Nanobody design against a glutamine amidotransferase domain-containing protein

The nanobody covers a largely hydrophobic surface of its target, a glutamine amidotransferase domain-containing protein, where a helix lies beside several beta strands. All structures and binding effects described here are computed, not measured.

Target sequence: MKVDTILVFDFGGQYCHLIARRVRENHVYSEIVPYDTTTEEIVRLKEKFNIKGIILSGGPLEVYAESSPKLDKKILDLGIPILGIS

Starting nanobody: QVQLQESGGGLVQAGGSLRLSCTTSGFTNILVVISWFRQAPGEEREFVGEIIAILGLTRYADSVKGRFTISRDNAKNTFYLQMNSLKTEDTAVYYCARLKGGIPPTDDPSAYAPWGQGTQVTVSS

Co-folded model of the target and the binder:
Amino acid sequence: MKVDTILVFDFGGQYCHLIARRVRENHVYSEIVPYDTTTEEIVRLKEKFNIKGIILSGGPLEVYAESSPKLDKKILDLGIPILGIS
Amino acid sequence: QVQLQESGGGLVQAGGSLRLSCTTSGFTNILVVISWFRQAPGEEREFVGEIIAILGLTRYADSVKGRFTISRDNAKNTFYLQMNSLKTEDTAVYYCARLKGGIPPTDDPSAYAPWGQGTQVTVSS
């Protein structure tokens, strides 16, 4: 049985480890991944983990702004719940 | 189907306290964000505060910061709004609402669905 997992995308903010710890304190596994993690990499992770959500942990830039570190926009099409935290 | 229902409203004197409940059902998204809003007659809905459930992380409007607290009952699908040091200006219908999927946390009411039916809070002087 694959473990329920929330991926935390690291956009250079200083809170991603705190976010991952809070998820684990709520009894869900959490993995911090680089901000430029691709859709293909997430699909491979789904072979090992039950990916239940994605948290975008941003730095001083808005996560959805054009000037932010690049998110692979195809990730938005995977049907995985996404939550951005600035 | 996701449903929310507020309860716990009533009449209270200024300086008093009241706790509102938001009972939820049908949530399948582990990343749920619940916000409280309020609306006085003739005014637009005003953001009161939010909780990111999986994180226990809360944020409040400046007008209620330090007086209001949002929490969750892990044994039930219930979120609370604890209101202390109530003022007559806190008189309103209070609503809980869920942030729509794919939208970052915000105080814009249009980002929320579904909404509860509301519960009246009246603070008398």
């Amino acid at each position: 049985m694959k473990v329920d997992t929330i991926l935390v995308f690291d956009f250079g903010g200083q809170y991603c480890h705190l976010i991952a710890r809070r998820v684990r304190e709520n009894h869900v596994y959490s993995e911090i991944v680089p901000y430029d993690t691709t859709t293909e990499e997430i699909v491979r992770l789904k072979e090992k983990f039950n990916i239940k959500g994605i948290i975008l942990s941003g730095g001083p830039l808005e996560v959805y702004a054009e000037s932010s570190p690049k998110l692979d926009k195809k990730i938005l099409d995977l049907g995985i719940p996404i939550l951005g935290i600035s | 189907q996701v449903q929310l229902q507020e309860s716990g409203g009533g009449l209270v004197q200024a300086g008093g306290s009241l706790r509102l409940s938001c009972t939820t059902s049908g949530f399948t998204n582990i990343l749920v964000v619940i916000s409280w809003f309020r609306q006085a007659p003739g005014e637009e809905r005003e953001f009161v505060g939010e909780i990111i459930a999986i994180l226990g992380l809360t944020r409040y409007a400046d007008s209620v910061k330090g007086r209001f607290t949002i929490s969750r009952d892990n044994a039930k699908n219930t979120f609370y709004l604890q209101m202390n040091s109530l003022k007559t200006e806190d008189t309103a219908v209070y609503y809980c609402a869920r942030l729509k999927g794919g939208i970052p946390p915000t105080d814009d009411p249009s980002a929320y669905a579904p909404w509860g039916q509301g519960t009246q809070v009246t603070v008398s002087s």

Numbering runs sequentially along each chain. Initially, binder Leu31 in CDR1 nestles among target Ile6, Gly53, Ile55 and Pro81 to Leu83, while CDR2 meets the helix and CDR3 reaches target Tyr64 and Leu83. Each step changes the baseline, the best binder so far, and only improvements carry forward.

1. In CDR2, Leu55 touches target Ile19 and Arg22; in CDR3, Pro105 rests on target Leu83. What do L55F and P105F do? Result: The modelled interface deteriorates sharply, leaving no reliable pose. The aromatic rings may be too bulky, though either change could be responsible.

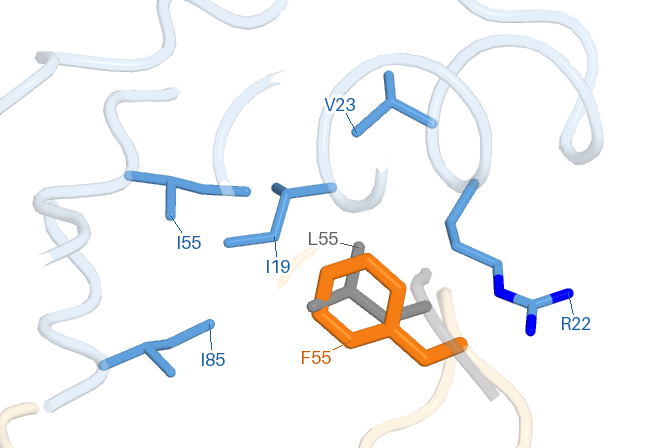
L55F is shown near target Ile19, Arg22 and Val23, with the old side chain gray, the new one orange and target residues blue. Each close-up shows one of several predicted models, with close polar atoms joined by dashes; the discussion ignores those that don't recur across predictions.

2. Ile54 in CDR2 contacts target Val23 and Asn26, and Pro105 contacts target Leu83. How do I54S and P105T fare? Result: The variant scores below the baseline. Thr105 hydrogen-bonds to target Gly84 and Ser86, but Ser54 only grazes target Asn26. Lost hydrophobic packing probably outweighs the new bonds.

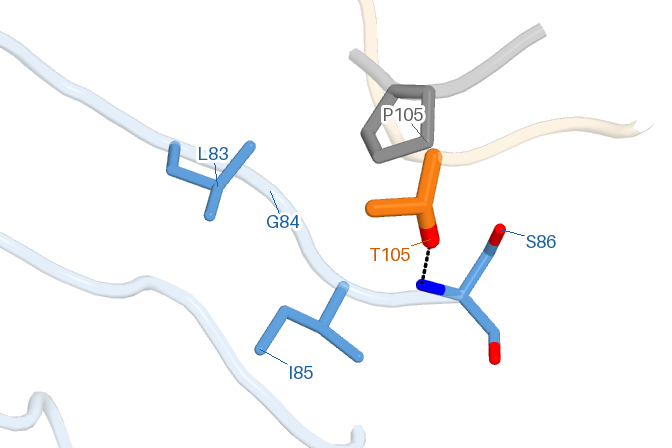
P105T is shown with target Leu83, Gly84 and Ser86.

3. Ile54 lies against the target helix, and Pro104 against target Tyr64. What follows from I54T and P104H? Result: The pair is expected to reduce affinity. His104 meets target Gly84, while Thr54 keeps the backbone hydrogen bond to target Asn26 but loses its packing, again suggesting a need for a hydrophobic side chain.

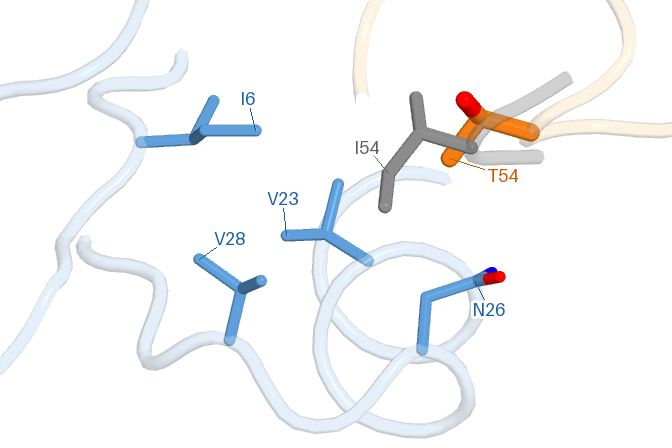
I54T is shown with target Val23, Asn26 and Val28.

4. Val33 in CDR1 touches target Leu83, and Leu55 touches target Ile19 and Arg22. What about V33L with L55Y? Result: The design scores far below the baseline and cannot be placed confidently. Like phenylalanine, tyrosine may fit poorly against the helix.

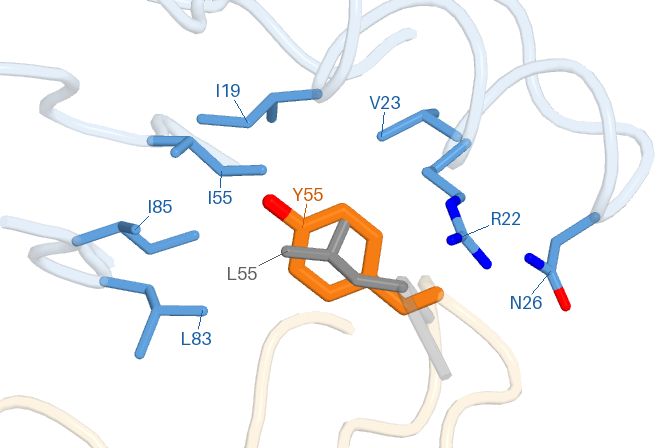
L55Y is shown with target Ile19, Arg22 and Ile85.

5. Leu31 sits among the target strands, and binder Ile52 contacts target Leu83 and Ile85. What do L31M and I52F do? Result: Binding is much less likely, by the model, and no dependable pose emerges. Both replacements are hydrophobic, so shape probably matters at one or both sites.

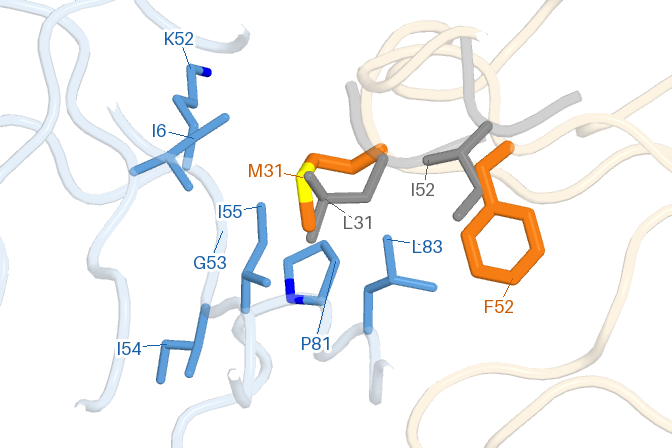
L31M and I52F are shown with target Ile6, Ile55 and Leu83.

6. Ala53 grazes target Asn26, and Pro105 rests on target Leu83. How do A53I and P105A compare? Result: The variant scores level with the baseline. Ile53 still only brushes target Asn26, and Ala105 skims target Leu83 and Gly84, suggesting that neither side chain contributes much.

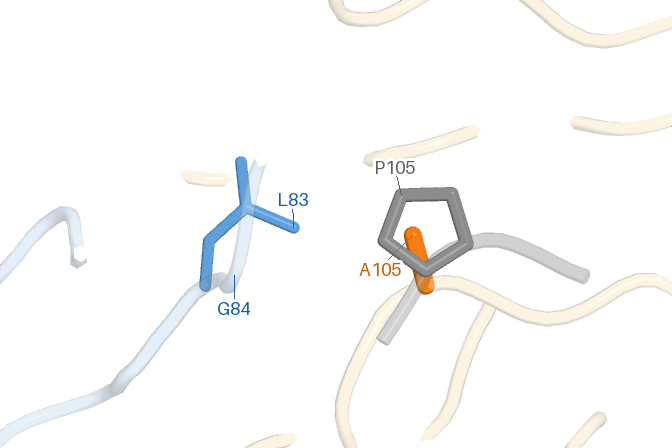
P105A is shown with target Leu83 and Gly84.

7. Leu57 scarcely reaches target Arg22, and Gly102 brushes target Tyr64 and Ile82. What follows from L57M and G102L? Result: The modelled interface improves, and both changes enter the baseline. Met57 contacts target Ile85. Leu102 lies against target Ile82 and Leu83 and forms a backbone-to-backbone hydrogen bond with target Gly84. Closer engagement of this strand plausibly explains the gain, though neither change is tested alone.

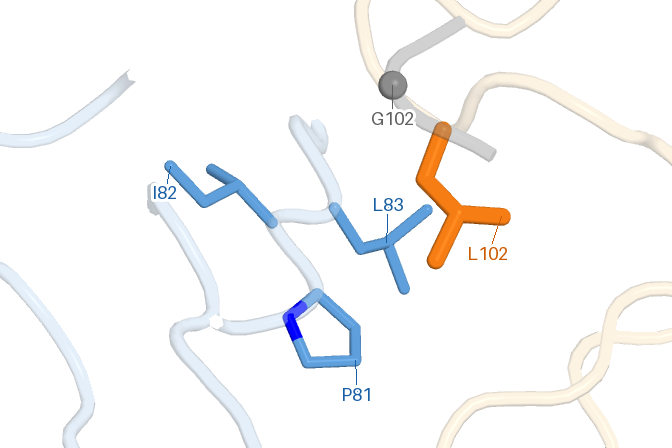
G102L is shown with target Pro81, Ile82 and Leu83.

8. Ile54 now touches target Asn26 and Val28, and Leu55 touches target Ile19 and Ile55. What do I54K and L55W do? Result: A much weaker binder is expected, with no trustworthy pose. Burying a charge and a large ring in this hydrophobic patch could each be costly.

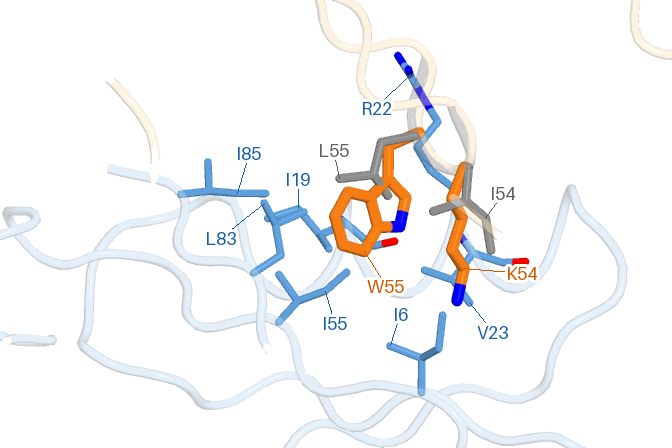
I54K and L55W are laid onto the earlier design's pose near target Ile19, Arg22 and Val23.

9. Ile54 contacts target Asn26 and Val28, while Ile103 contacts target Ile82 and Leu83. How do I54Y and I103T fare? Result: The modelled interface deteriorates greatly, and its geometry becomes uncertain. Tyrosine may crowd the helix end, while threonine offers the strand less hydrophobic surface.

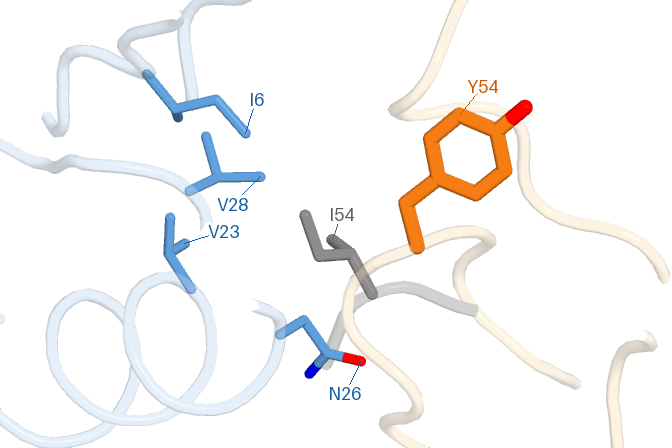
I54Y is shown with target Val23, Asn26 and Val28.

10. Val33 now only skims target Leu83, and Ile54 still meets target Asn26 and Val28. What about V33I with I54F? Result: The pair scores far below the baseline, without a reliable pose. The ring at position 54 is the likelier cause, since V33I adds just one carbon.

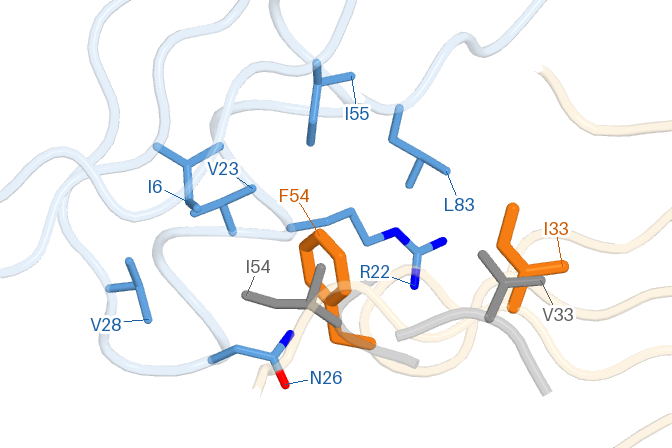
V33I and I54F are shown with target Val23, Val28 and Leu83.

11. Leu102 covers target Ile82 and Leu83, and Pro105 now touches target Gly84. What do L102N and P105A do? Result: Predicted affinity is about unchanged. Ala105 makes little contact, and Asn102 hydrogen-bonds to the backbone of target Ile82 through both its backbone and its side chain. These bonds may offset the loss of leucine's packing and its bond to target Gly84.

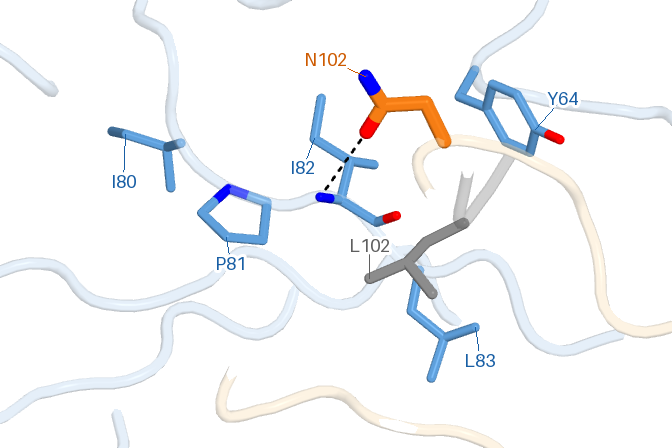
L102N is shown with target Pro81, Ile82 and Leu83.

12. Pro104 has no consistent partner, and Pro105 rests on target Gly84. What follows from P104V and P105G? Result: The pair is expected to enhance affinity and joins the baseline. Val104 contacts target Leu83 and bonds backbone to backbone with target Gly84, while Gly105 makes no lasting contact. Proline is rigid and lacks an amide hydrogen, so replacing both may let the loop pair with the strand.

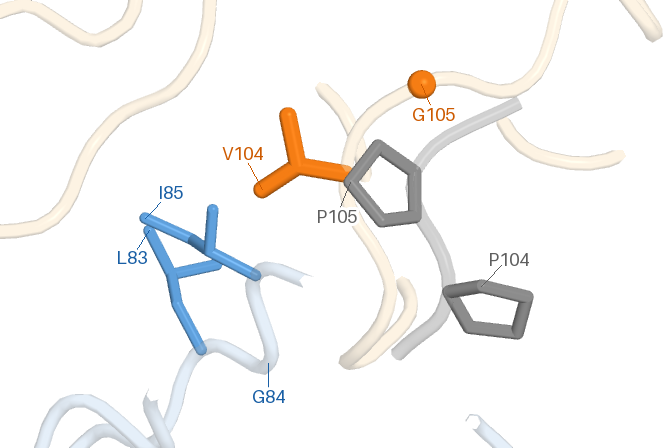
P104V and P105G are shown near target Leu83, Gly84 and Ile85, with the old binder laid onto the new pose.

13. Leu102 and Val104 touch target Ile82 and Leu83, respectively. How do L102S and V104S compare? Result: The modelled interface holds steady. Both serines keep the backbone bonds to target Gly84, and their hydroxyls bond to the target backbone at Ile82 and Gly84. Backbone pairing may matter more here than hydrophobicity.

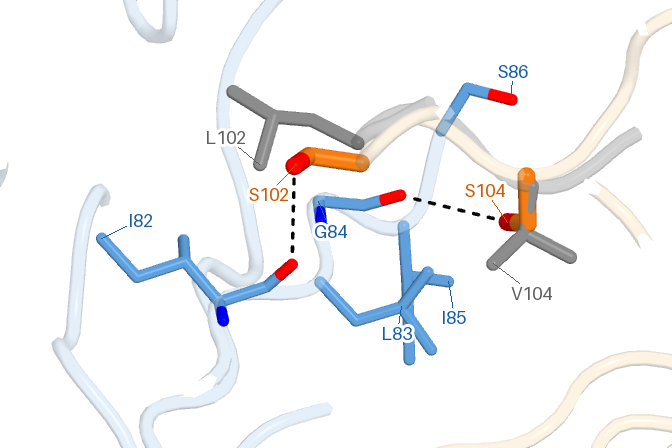
L102S and V104S are shown with target Ile82, Leu83 and Gly84.

14. Starting again from Leu102 on target Ile82 and Val104 on target Leu83, what do L102M and V104W do? Result: The design scores about the same as the baseline. Met102 reaches target Leu76 and Ile82, and Trp104 reaches target Ile85. Both backbone bonds persist, and extra bulk apparently adds little.

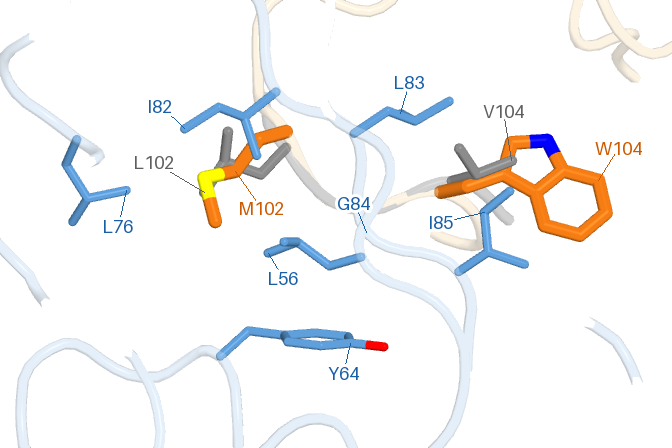
L102M and V104W are shown with target Leu76, Ile82 and Ile85.

15. Ala53 and Gly56 lightly touch target Asn26 and Arg22, respectively. What about A53Y with G56D? Result: Binding is about as likely as before, by the model. Tyr53 finds no stable partner, and Asp56 bonds to target Arg22 through its backbone, so the added charge seems to go unused.

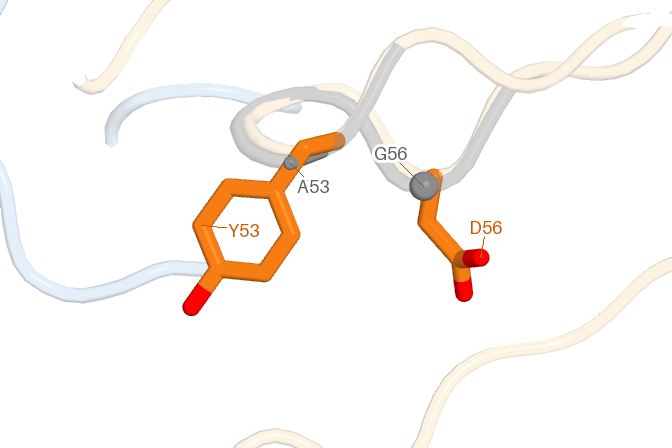
A53Y and G56D are shown, with no target residue close enough to draw.

16. Asn29 in CDR1 contacts target Pro81, and Ile54 contacts target Val23 and Val28. How do N29M and I54S fare? Result: Predicted affinity falls steeply, and the pose is unresolved. Serine probably gives up packing, as in step 2, and N29M may add to the loss.

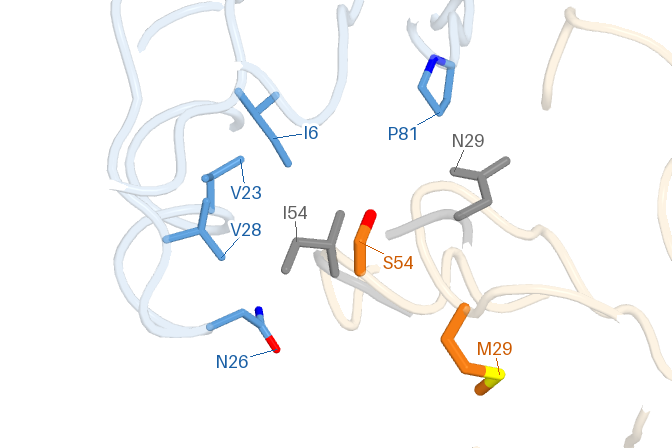
N29M and I54S are shown with target Val23, Val28 and Pro81.

17. Gly56 grazes target Arg22, and Ile103 now lies against target Leu61 and Tyr64. What do G56T and I103L do? Result: The variant scores above the baseline and replaces it. Thr56 hydrogen-bonds to target Arg22 through its backbone and to target Asn26 through its side chain, and Leu55 gains contact with target Val23. Leu103 only brushes target Gly84, so threonine is the more plausible contributor, though its effect is not isolated.

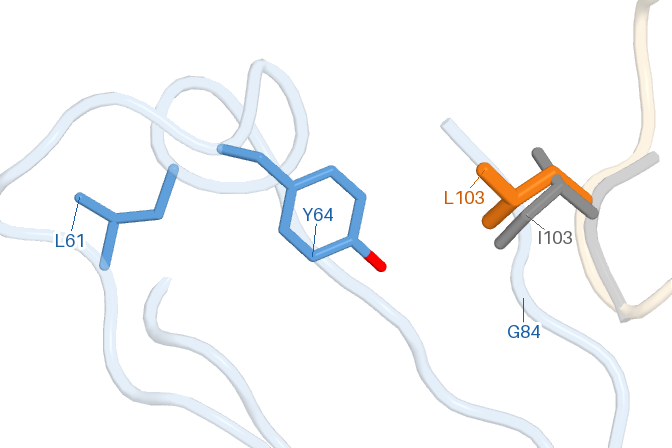
I103L is shown with target Leu61, Tyr64 and Gly84.

18. Ile54 sits against target Val23 and Val28, and Met57 now against target Arg22. What follows from I54W and M57Q? Result: The design is expected to be a far weaker binder, with no credible placement. Tryptophan may overfill the space at the helix end, although glutamine could also contribute.

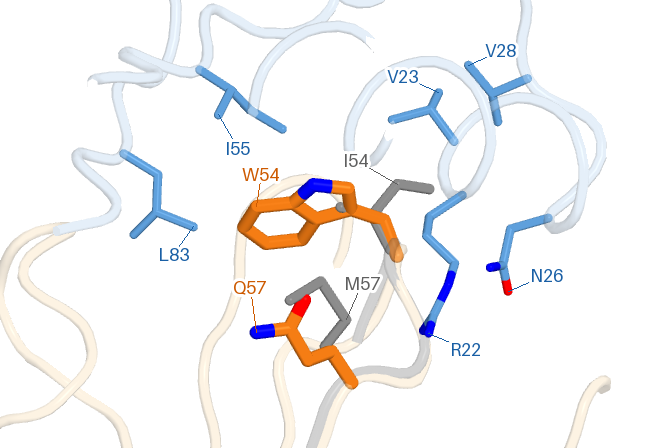
I54W and M57Q are laid onto the earlier design's pose near target Arg22, Val23 and Val28.

19. Ile54 touches target Val23 and Val28, while Thr56 bonds to target Arg22 and Asn26. How do I54W and T56D compare? Result: The modelled interface deteriorates severely, and no clear pose remains. Aspartate at position 56 is tolerated in step 15, which makes tryptophan the likelier cause.

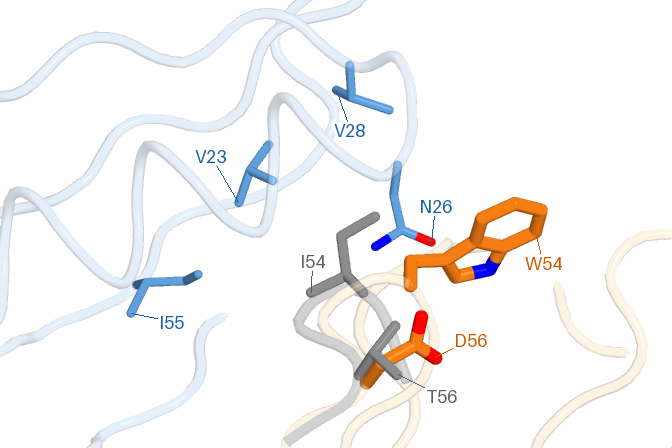
I54W and T56D are shown with target Val23, Asn26 and Val28.

The best design comes from step 17 and scores far above the start, with a confidently predicted interface. It carries G56T, L57M, G102L, I103L, P104V and P105G.

Final nanobody: QVQLQESGGGLVQAGGSLRLSCTTSGFTNILVVISWFRQAPGEEREFVGEIIAILTMTRYADSVKGRFTISRDNAKNTFYLQMNSLKTEDTAVYYCARLKGLLVGTDDPSAYAPWGQGTQVTVSS

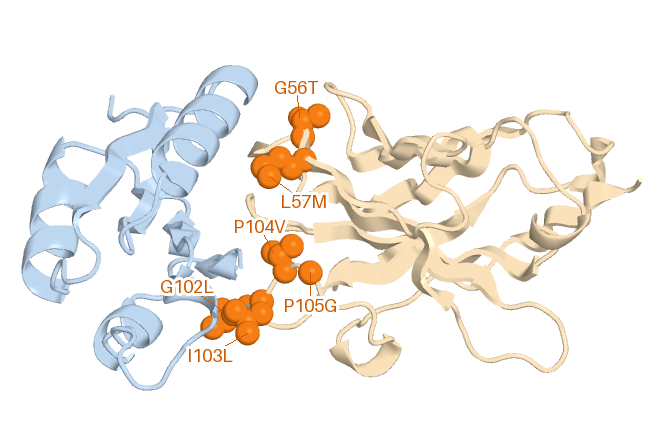
The final complex is shown with the target pale blue, the binder pale orange and side chains that differ from the start as orange spheres.

The predictions favor a binder with a branched aliphatic core: Leu31 among the target strands, Ile54 on target Val23 and Val28, and Leu55 on target Ile19, Arg22 and Val23. Binder Val33 and Ile52 add support on target Leu83 and Ile85. Beside this core, a small hydrogen-bonding side chain such as Thr56 appears to suit target Asn26. In CDR3, the predictions favor backbone pairing of positions 102 and 104 with target Gly84, where both small polar and large hydrophobic side chains are tolerated.

Because the changes come in pairs, advice on single positions remains an inference. The predictions argue against aromatic rings at binder positions 54 and 55, polar or charged residues at 54, reshaping 31 and 52 together, and keeping the proline pair at 104 and 105.